Mutating a nanobody against a FeoC-like regulator

How can a protein grip a surface that is partly oily and partly polar? The site on this target, a FeoC-like transcriptional regulator from Gammaproteobacteria, mixes nonpolar side chains with amides, hydroxyls and acids along its helices and loops. A binder must cover the former without depriving the latter of hydrogen bonds. All structures and binding effects here are model predictions, and experiments could show otherwise.

Target sequence: MILSKVTAYLRERKRASVQDMSFALAAAPDALQAMLATLERKGRVRRLPAGSACGGGCHKCAPHSVEIYEWVDAG

Starting nanobody: QVQLQESGGGLVQAGGSLRLSCAVSGIAVHRLWMYWYRQAPGKQRELVAIIADDGRTKYADSAKGRFTISRDNTKNTVYLQMDNLKPEDTAVYYCNAFWNNRNYWGQGTQVTVSS

Predicted structure:
């Protein structure tokens, strides 16, 4: 159930931080991290490199406070 | 190094109130996403409330209308005000900070609500 909510949220938003998802879904960050790891193993999402969250070059968003995931469209 | 210390737990009668505190050191509290969890005996840990770094709050259904998360940046402390307490609220309450992709936890504080 929560996994389907995470999937739907990312499919709609394309990119989101763990914090964004925790707030939107009222879900614990460690539970979200576990679910995102599962989705990543299945190829449904990818974890973005540090500094990616702001469309290439936003330094204040990434290195130490934010883990960003991107939805992978299967076509 | 981010450190958290909970306090304010105790024994209270049903219908009563408690305020939990989570003192934060090592970083300014307004830079953190802060969470309250609880874990009752034999149950999984459950989310109670969230306060975002920008001050927005969110509550689990079990807490809505009775619990209030807040923070005091001057004291570098996050609070959980718990009103109209019920025996079902008996649990160890933990504060948690999520920062730099890491979770930081306090030691927990026991809340016991007698009927």
């Amino acid at each position: 159930m929560i996994l389907s909510k995470v999937t739907a949220y990312l499919r709609e938003r394309k990119r989101a931080s763990v914090q964004d998802m925790s707030f939107a879904l009222a879900a614990a960050p460690d539970a979200l991290q576990a679910m995102l790891a599962t989705l990543e193993r299945k190829g449904r999402v990818r974890r973005l490199p540090a500094g990616s969250a702001c469309g290439g070059g936003c330094h204040k968003c990434a290195p130490h406070s934010v883990e960003i995931y991107e939805w992978v469209d299967a076509g | 190094q981010v450190q958290l210390q909970e306090s304010g737990g105790g024994l209270v009668q049903a219908g009563g109130s408690l305020r939990l505190s989570c003192a934060v050191s090592g970083i300014a509290v307004h830079r953190l996403w802060m969470y309250w969890y609880r874990q009752a005996p034999g149950k999984q840990r459950e989310l109670v409330a969230i306060i975002a770094d920008d001050g927005r709050t969110k509550y689990a259904d079990s807490a809505k209308g009775r619990f209030t998360i807040s923070r005091d940046n001057t004291k570098n402390t996050v609070y959980l005000q718990m009103d109209n307490l019920k025996p079902e609220d008996t649990a160890v309450y933990y504060c948690n900070a999520f920062w730099n992709n890491r979770n930081y936890w306090g030691q927990g504080t026991q809340v016991t609500v007698s009927s």

Residues are numbered sequentially along each chain, not by an antibody scheme. Mutations are always in the binder, and target residues are identified as such. Each trial is compared with the working design, the best so far, which is initially the starting nanobody.

Trial 1. What does Tyr35→Leu/Ile50→Asn do to the interface?

Prediction: It ranks far worse. In the starting nanobody, Tyr35 of CDR1 hydrogen-bonds to target Ser22 and lies against target Pro29, while Ile50 of CDR2 meets target Phe23. Leucine cannot make that bond, and asparagine offers a polar amide to an aromatic ring. Either could hurt, and the mutant has no reliable modelled placement.

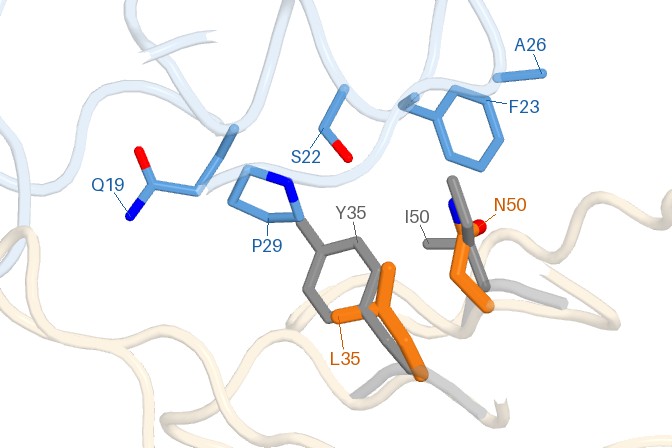
The Tyr35→Leu/Ile50→Asn sites near target Ser22, Phe23 and Pro29, with old side chains gray, new ones orange and target residues blue. Each close-up shows one of several predicted models, with close polar atoms joined by dashes; a bond that most other predictions lack is treated as absent in the text.

Trial 2. How does Asn100→Thr/Asn101→Gln, in CDR3, compare?

Prediction: It ranks about the same. Position 100 moves from target His64 to Ser65, and the longer amide at 101 bonds to the target backbone at Ser65 instead of Glu67. Hydrogen bonds from binder Lys58 and Asn103 are lost. This target loop seems to accept more than one polar arrangement.

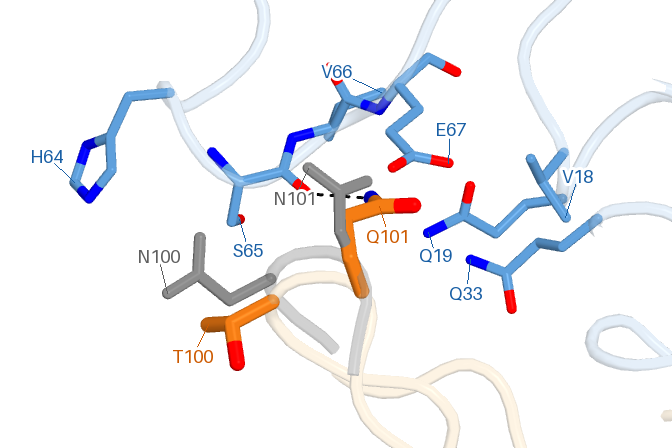
Asn100→Thr/Asn101→Gln beside target His64, Ser65, Val66 and Glu67.

Trial 3. What follows from Leu32→Val/Trp99→Phe?

Prediction: Predicted affinity rises, and this becomes the working design. Both side chains shrink while staying hydrophobic. Neither position 32 in CDR1 nor 99 in CDR3 holds a steady target contact before or after, although Trp99 grazes target Ser65. Binder Lys58 and Asn103 even lose hydrogen bonds, so the contacts do not explain the gain.

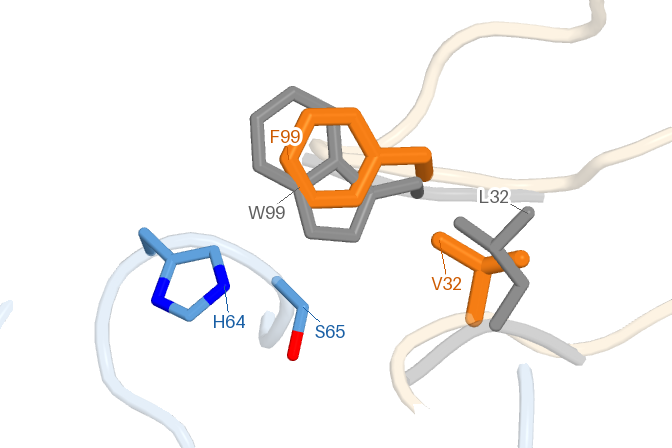
Leu32→Val/Trp99→Phe with target His64 and Ser65.

Trial 4. What is the effect of Tyr35→Leu/Asp53→Tyr?

Prediction: It ranks far worse, and no dependable complex emerges. Asp53 in CDR2 only skims target Lys60, whereas Tyr35 supplies a ring and a hydroxyl at target Pro29 and Ser22. The leucine shared with trial 1 is the likelier cause, though it is never tested alone.

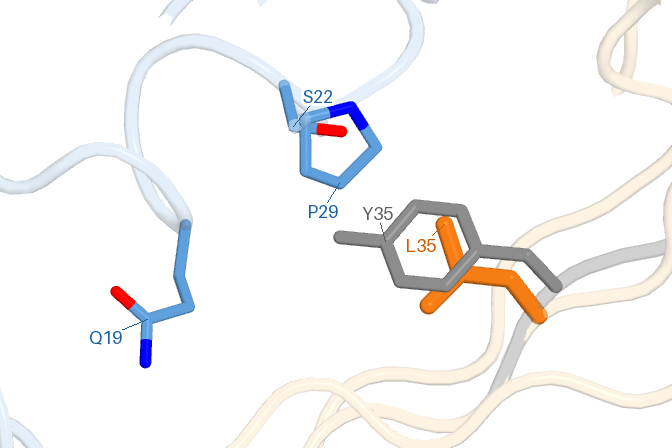
Tyr35→Leu near target Gln19, Ser22 and Pro29.

Trial 5. How does CDR1 respond to Ile27→Val/Arg31→Ser?

Prediction: Predicted affinity is essentially unchanged. One mutation trims a methyl group and the other removes a positive charge, but neither position keeps hold of the target in either version. The pair is not kept.

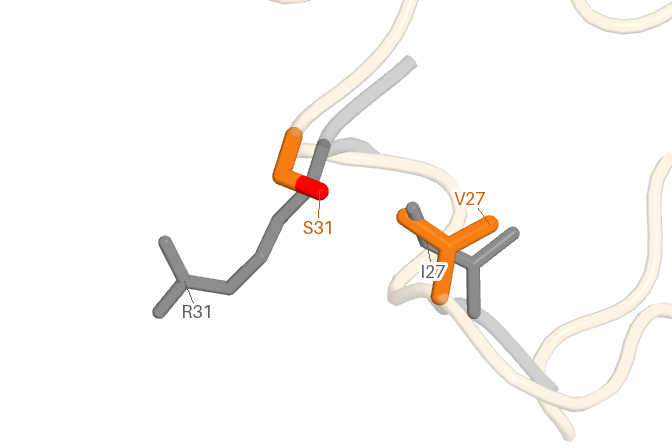
Ile27→Val/Arg31→Ser, with no target residue near enough to draw.

Trial 6. Where does Tyr35→Thr/Asp54→Gly/Tyr59→Gly/Phe99→Leu leave the design?

Prediction: It is predicted to bind far worse, and its position on the target is uncertain. Threonine retains a hydroxyl but is probably too short to bridge target Ser22 and Pro29 as Tyr35 does. The other replaced residues have little or no target contact, although the glycines could also loosen CDR2.

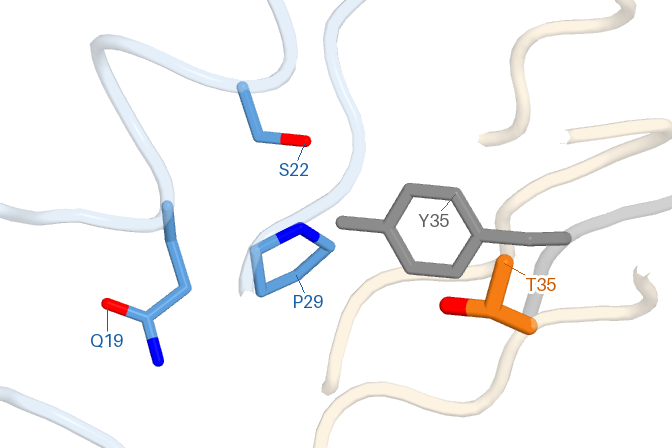
Tyr35→Thr near target Gln19, Ser22 and Pro29.

Trial 7. What happens with Phe98→Lys/Asn100→Thr?

Prediction: Predicted affinity falls. Phe98 in CDR3 spans target Val18, Gln19, Pro29 and Gln33, while lysine reaches only the proline. Binder Tyr35 also loses target Ser22. Position 100 is marginal before and after, and threonine was tolerated there in trial 2, so the likelier cost is trading a broad ring for a flexible, charged chain.

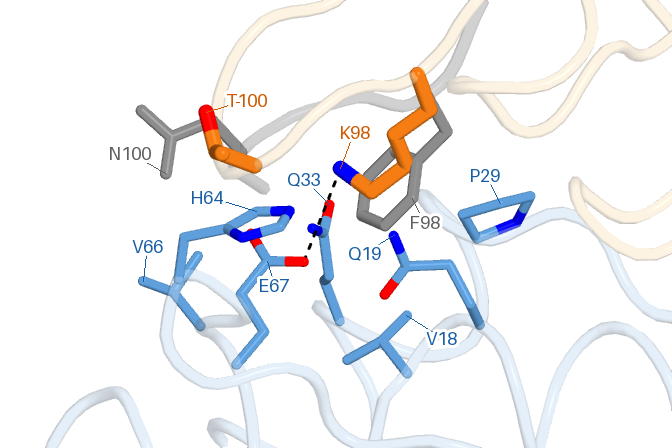
Phe98→Lys/Asn100→Thr with target Val18, Gln19, Pro29, Gln33 and His64.

Trial 8. How does Arg56→Ser/Phe99→Tyr fare?

Prediction: It ranks worse. Position 56 in CDR2 still touches target Phe23, position 99 stays off the target, and binder Asn103 regains its bond to target Gln33. Serine may cover the Phe23 ring less well than arginine's long chain, but the contacts give no clear explanation.

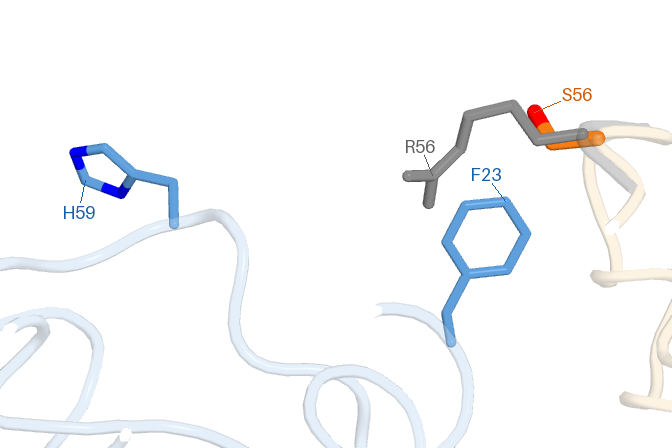
Arg56→Ser with target Phe23 and His59.

Trial 9. What comes of Lys58→Arg/Asn103→Ser?

Prediction: This pair is predicted to bind better and joins the working design. Lys58 in CDR2 touches target Phe23 and Ala26, and arginine keeps only Phe23. Serine in CDR3 gives up the faint contacts of Asn103 with target Pro29, Asp30 and Gln33. Arginine's flat guanidinium may suit an aromatic neighbor, but no new contact accounts for the improvement.

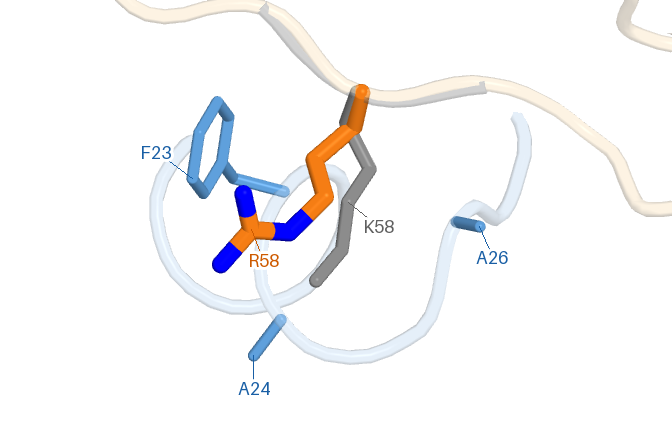
Lys58→Arg beside target Phe23, Ala24 and Ala26.

Trial 10. What does Ile27→Val/Ala28→Leu/Val29→Ile/Arg31→Ser do in CDR1?

Prediction: It ranks better, and all four mutations are carried forward. None of the old residues holds the target steadily, but Ser31 now hydrogen-bonds to target His64 and Val27 brushes it. Binder Val32 and Phe99 also close against that histidine, and Asn100 bonds to the backbone of target Ser65.

Since the mutations at 27 and 31 made no difference in trial 5, binder Leu28 and Ile29 may help shape the loop without touching the target. The working design has also changed since then, so the credit cannot be assigned.

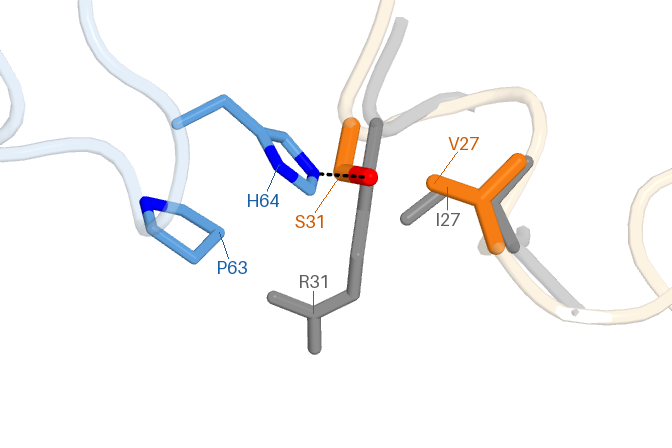
Arg31→Ser and Ile27→Val near target Pro63 and His64.

Trial 11. What is the result of Ser31→Thr/Val32→Thr/Phe98→Tyr/Ser103→Ile?

Prediction: Predicted affinity falls sharply. Binder positions 31, 32 and 99 all let go of target His64. Tyr98 gains a hydrogen bond to target Gln33 but leaves Pro29. Ser103, which bonds to target Asp30 in the working design, gives way to an isoleucine that can only lean on Asp30 and Pro29. The losses are too widespread to blame on one mutation.

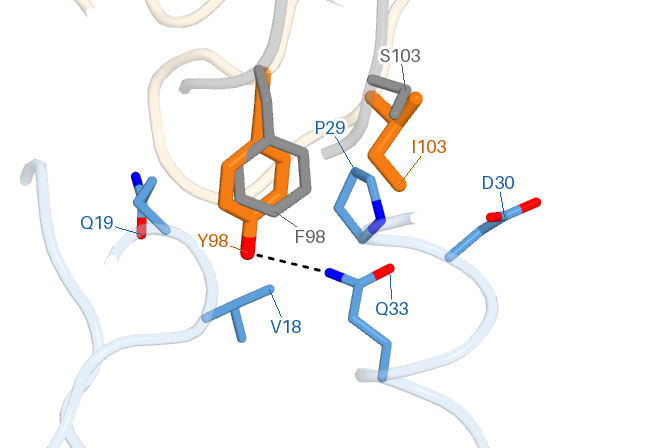
Phe98→Tyr and Ser103→Ile among target Val18, Gln19, Pro29, Asp30 and Gln33.

Trial 12. Does Val27→Ile/Tyr59→Ser alter the ranking?

Prediction: It stays about level. Position 27 loses a glancing contact with target His64, and 59 remains at the fringe of target Ala26. Binder Arg58 gains bonds to the target backbone at Phe23 and Ala24, while binder Ala52 slips off Phe23. Extra hydrogen bonds need not raise predicted affinity.

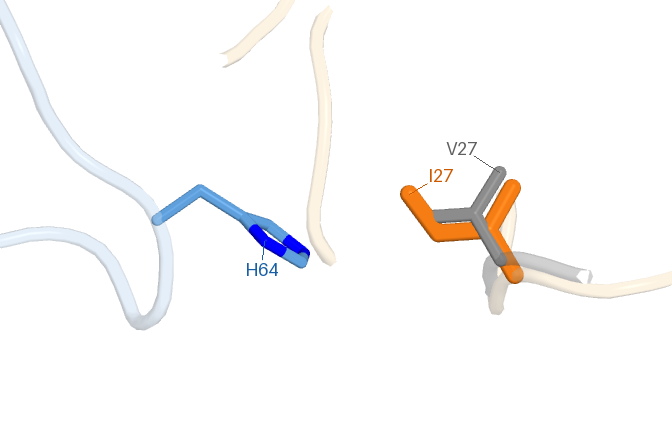
Val27→Ile near target His64.

Trial 13. What should be expected from Val27→Ser/Ser31→Gln/Ala52→Met/Asn100→His?

Prediction: The mutant ranks far worse, with no trustworthy bound arrangement. Larger side chains replace Ser31 at target His64, Ala52 at target Phe23 and Asn100 at the target Ser65 backbone, while position 27 turns polar. Crowding is plausible, but no single cause is isolated.

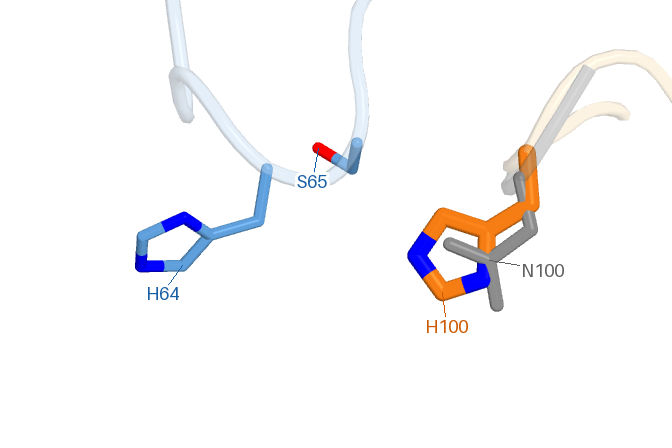
Asn100→His beside target His64 and Ser65.

Trial 14. How does Ser31→Leu/Tyr59→Phe compare?

Prediction: It is predicted to bind about as well. Leucine exchanges the hydrogen bond to target His64 for a light touch, and binder Val32 loses that histidine too. Position 59 still just reaches target Ala26 without its hydroxyl. The Ser31 bond therefore appears dispensable.

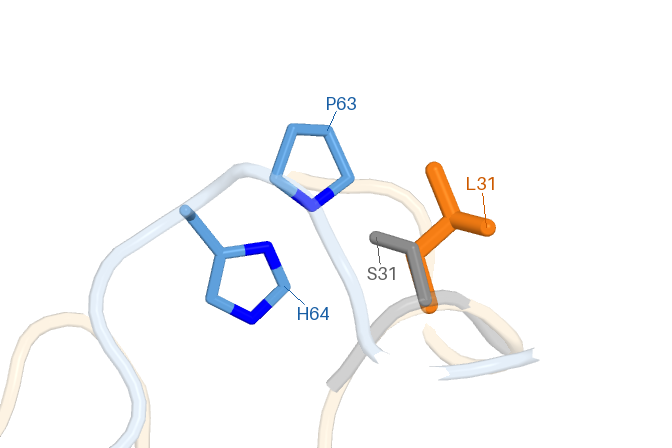
Ser31→Leu near target Pro63 and His64.

Trial 15. What does Phe98→Trp/Phe99→Leu do in CDR3?

Prediction: The ranking holds roughly steady. Tryptophan retains target Gln19, Pro29 and Gln33, exchanging Val18 for Asp30. Binder positions 31, 32 and 99 release target His64, and Asn100 loses its bond to target Ser65. Either those loop contacts add little, or the larger ring makes up for them.

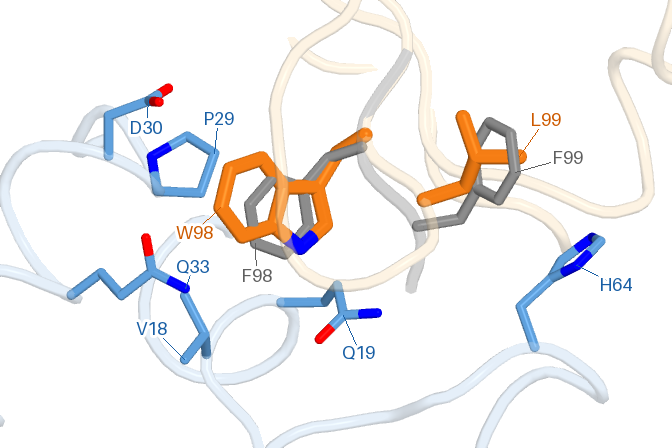
Phe98→Trp/Phe99→Leu with target Val18, Gln19, Pro29, Asp30, Gln33 and His64.

Trial 16. What follows from Ser31→Leu/Arg58→Leu/Phe99→Tyr/Ser103→Pro?

Prediction: It is predicted to bind far worse and cannot be placed with confidence. Leu31 was tolerated in trial 14, which points toward the other mutations. Leu58 removes the guanidinium beside target Phe23, Tyr99 adds a hydroxyl to the ring at target His64, and Pro103 removes the hydroxyl available to target Asp30 while constraining the CDR3 backbone.

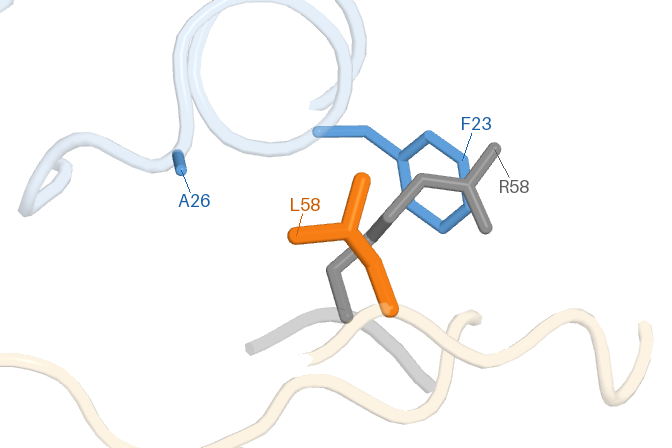
Arg58→Leu near target Phe23 and Ala26.

Trial 17. How does CDR2 respond to Arg56→Lys/Thr57→Met?

Prediction: Predicted affinity hardly moves. Lysine rests against target Phe23 as arginine does, position 57 stays peripheral to that ring, and binder Arg58 picks up target Ala26. Together with trial 8, this suggests that a long, positively charged side chain suits position 56.

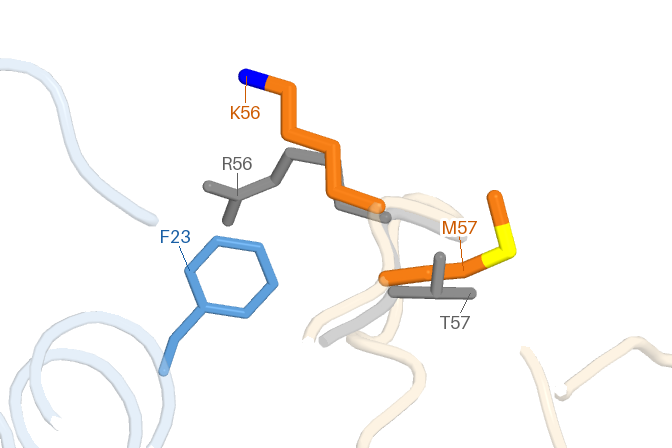
Arg56→Lys/Thr57→Met beside target Phe23.

Trial 18. What happens with Trp33→Asn/Arg58→Asn/Phe98→Leu/Asn100→Ser?

Prediction: It ranks far worse. Trp33 in CDR1 covers target Gln19 and Phe23, whereas asparagine hydrogen-bonds to Gln19 and abandons Phe23. Asn58 adds a bond to the backbone of that phenylalanine. Leu98 keeps only target Pro29, and Ser100 lacks the bond to target Ser65. The new hydrogen bonds seem a poor exchange for the lost aromatic surface.

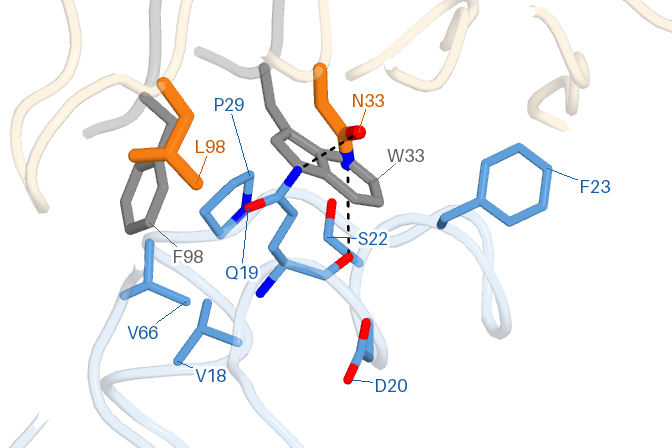
Phe98→Leu and Trp33→Asn with target Val18, Gln19, Phe23 and Pro29.

Trial 19. What is the effect of Ser31→Gln/Phe98→Trp?

Prediction: It ranks on a par with the working design. Glutamine trades the bond to target His64 for contact with target Pro63, and binder Val32 leaves the histidine. Tryptophan keeps the target contacts of Phe98 and adds Asp30. As in trial 15, this patch accommodates a larger ring without a net gain.

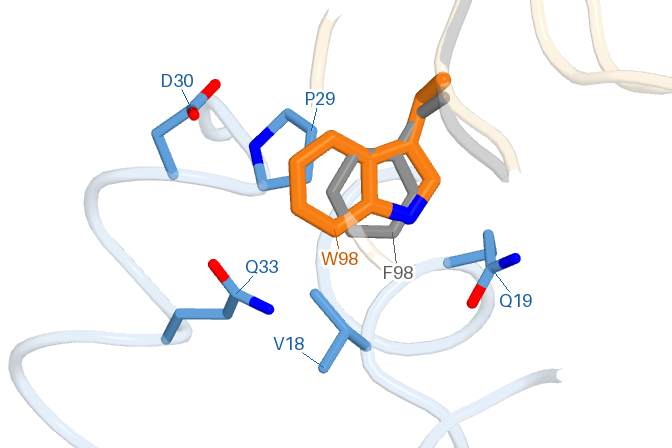
Phe98→Trp among target Val18, Gln19, Pro29, Asp30 and Gln33.

The best design overall is the one from trial 10, carrying Ile27→Val/Ala28→Leu/Val29→Ile/Arg31→Ser/Leu32→Val/Lys58→Arg/Trp99→Phe/Asn103→Ser. It ranks far better than the starting nanobody, and its interface is predicted with moderate confidence.

Final nanobody: QVQLQESGGGLVQAGGSLRLSCAVSGVLIHSVWMYWYRQAPGKQRELVAIIADDGRTRYADSAKGRFTISRDNTKNTVYLQMDNLKPEDTAVYYCNAFFNNRSYWGQGTQVTVSS

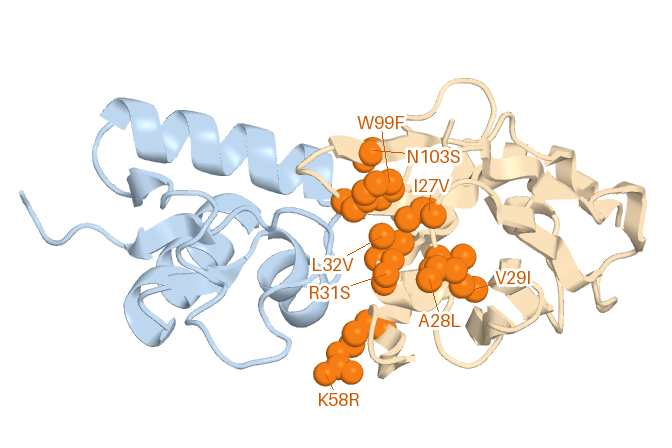
The whole final complex, with the target pale blue, the binder pale orange and the side chains that differ from the start as orange spheres.

For this target, the predictions favor an aromatic core: binder Trp33 across target Gln19 and Phe23, Tyr35 at target Ser22 and Pro29, and phenylalanine or tryptophan at 98 over target Gln19, Pro29 and Gln33. They also favor surrounding target Phe23 with binder Ile50 and Ala52, arginine or lysine at 56, and arginine at 58. Framework Tyr37 and Leu47, never varied, cover the target's Ala26 to Ala28 stretch.

The edges allow more choice. The best design meets target His64 with Ser31, Val32 and Phe99, offers Asn100 and Asn101 to the target's Ser65 to Glu67 segment, and places the small, polar Ser103 at target Asp30. Binder positions 31 and 59 accept quite different side chains.

The changes to avoid are replacing Tyr35, putting a nonaromatic residue at 98, and swapping broad packing for small polar groups. Shortening 56 or 58 and putting isoleucine or proline at 103 also accompany poorer predictions. Every mutation was tested alongside others, so these preferences are inferences from combinations.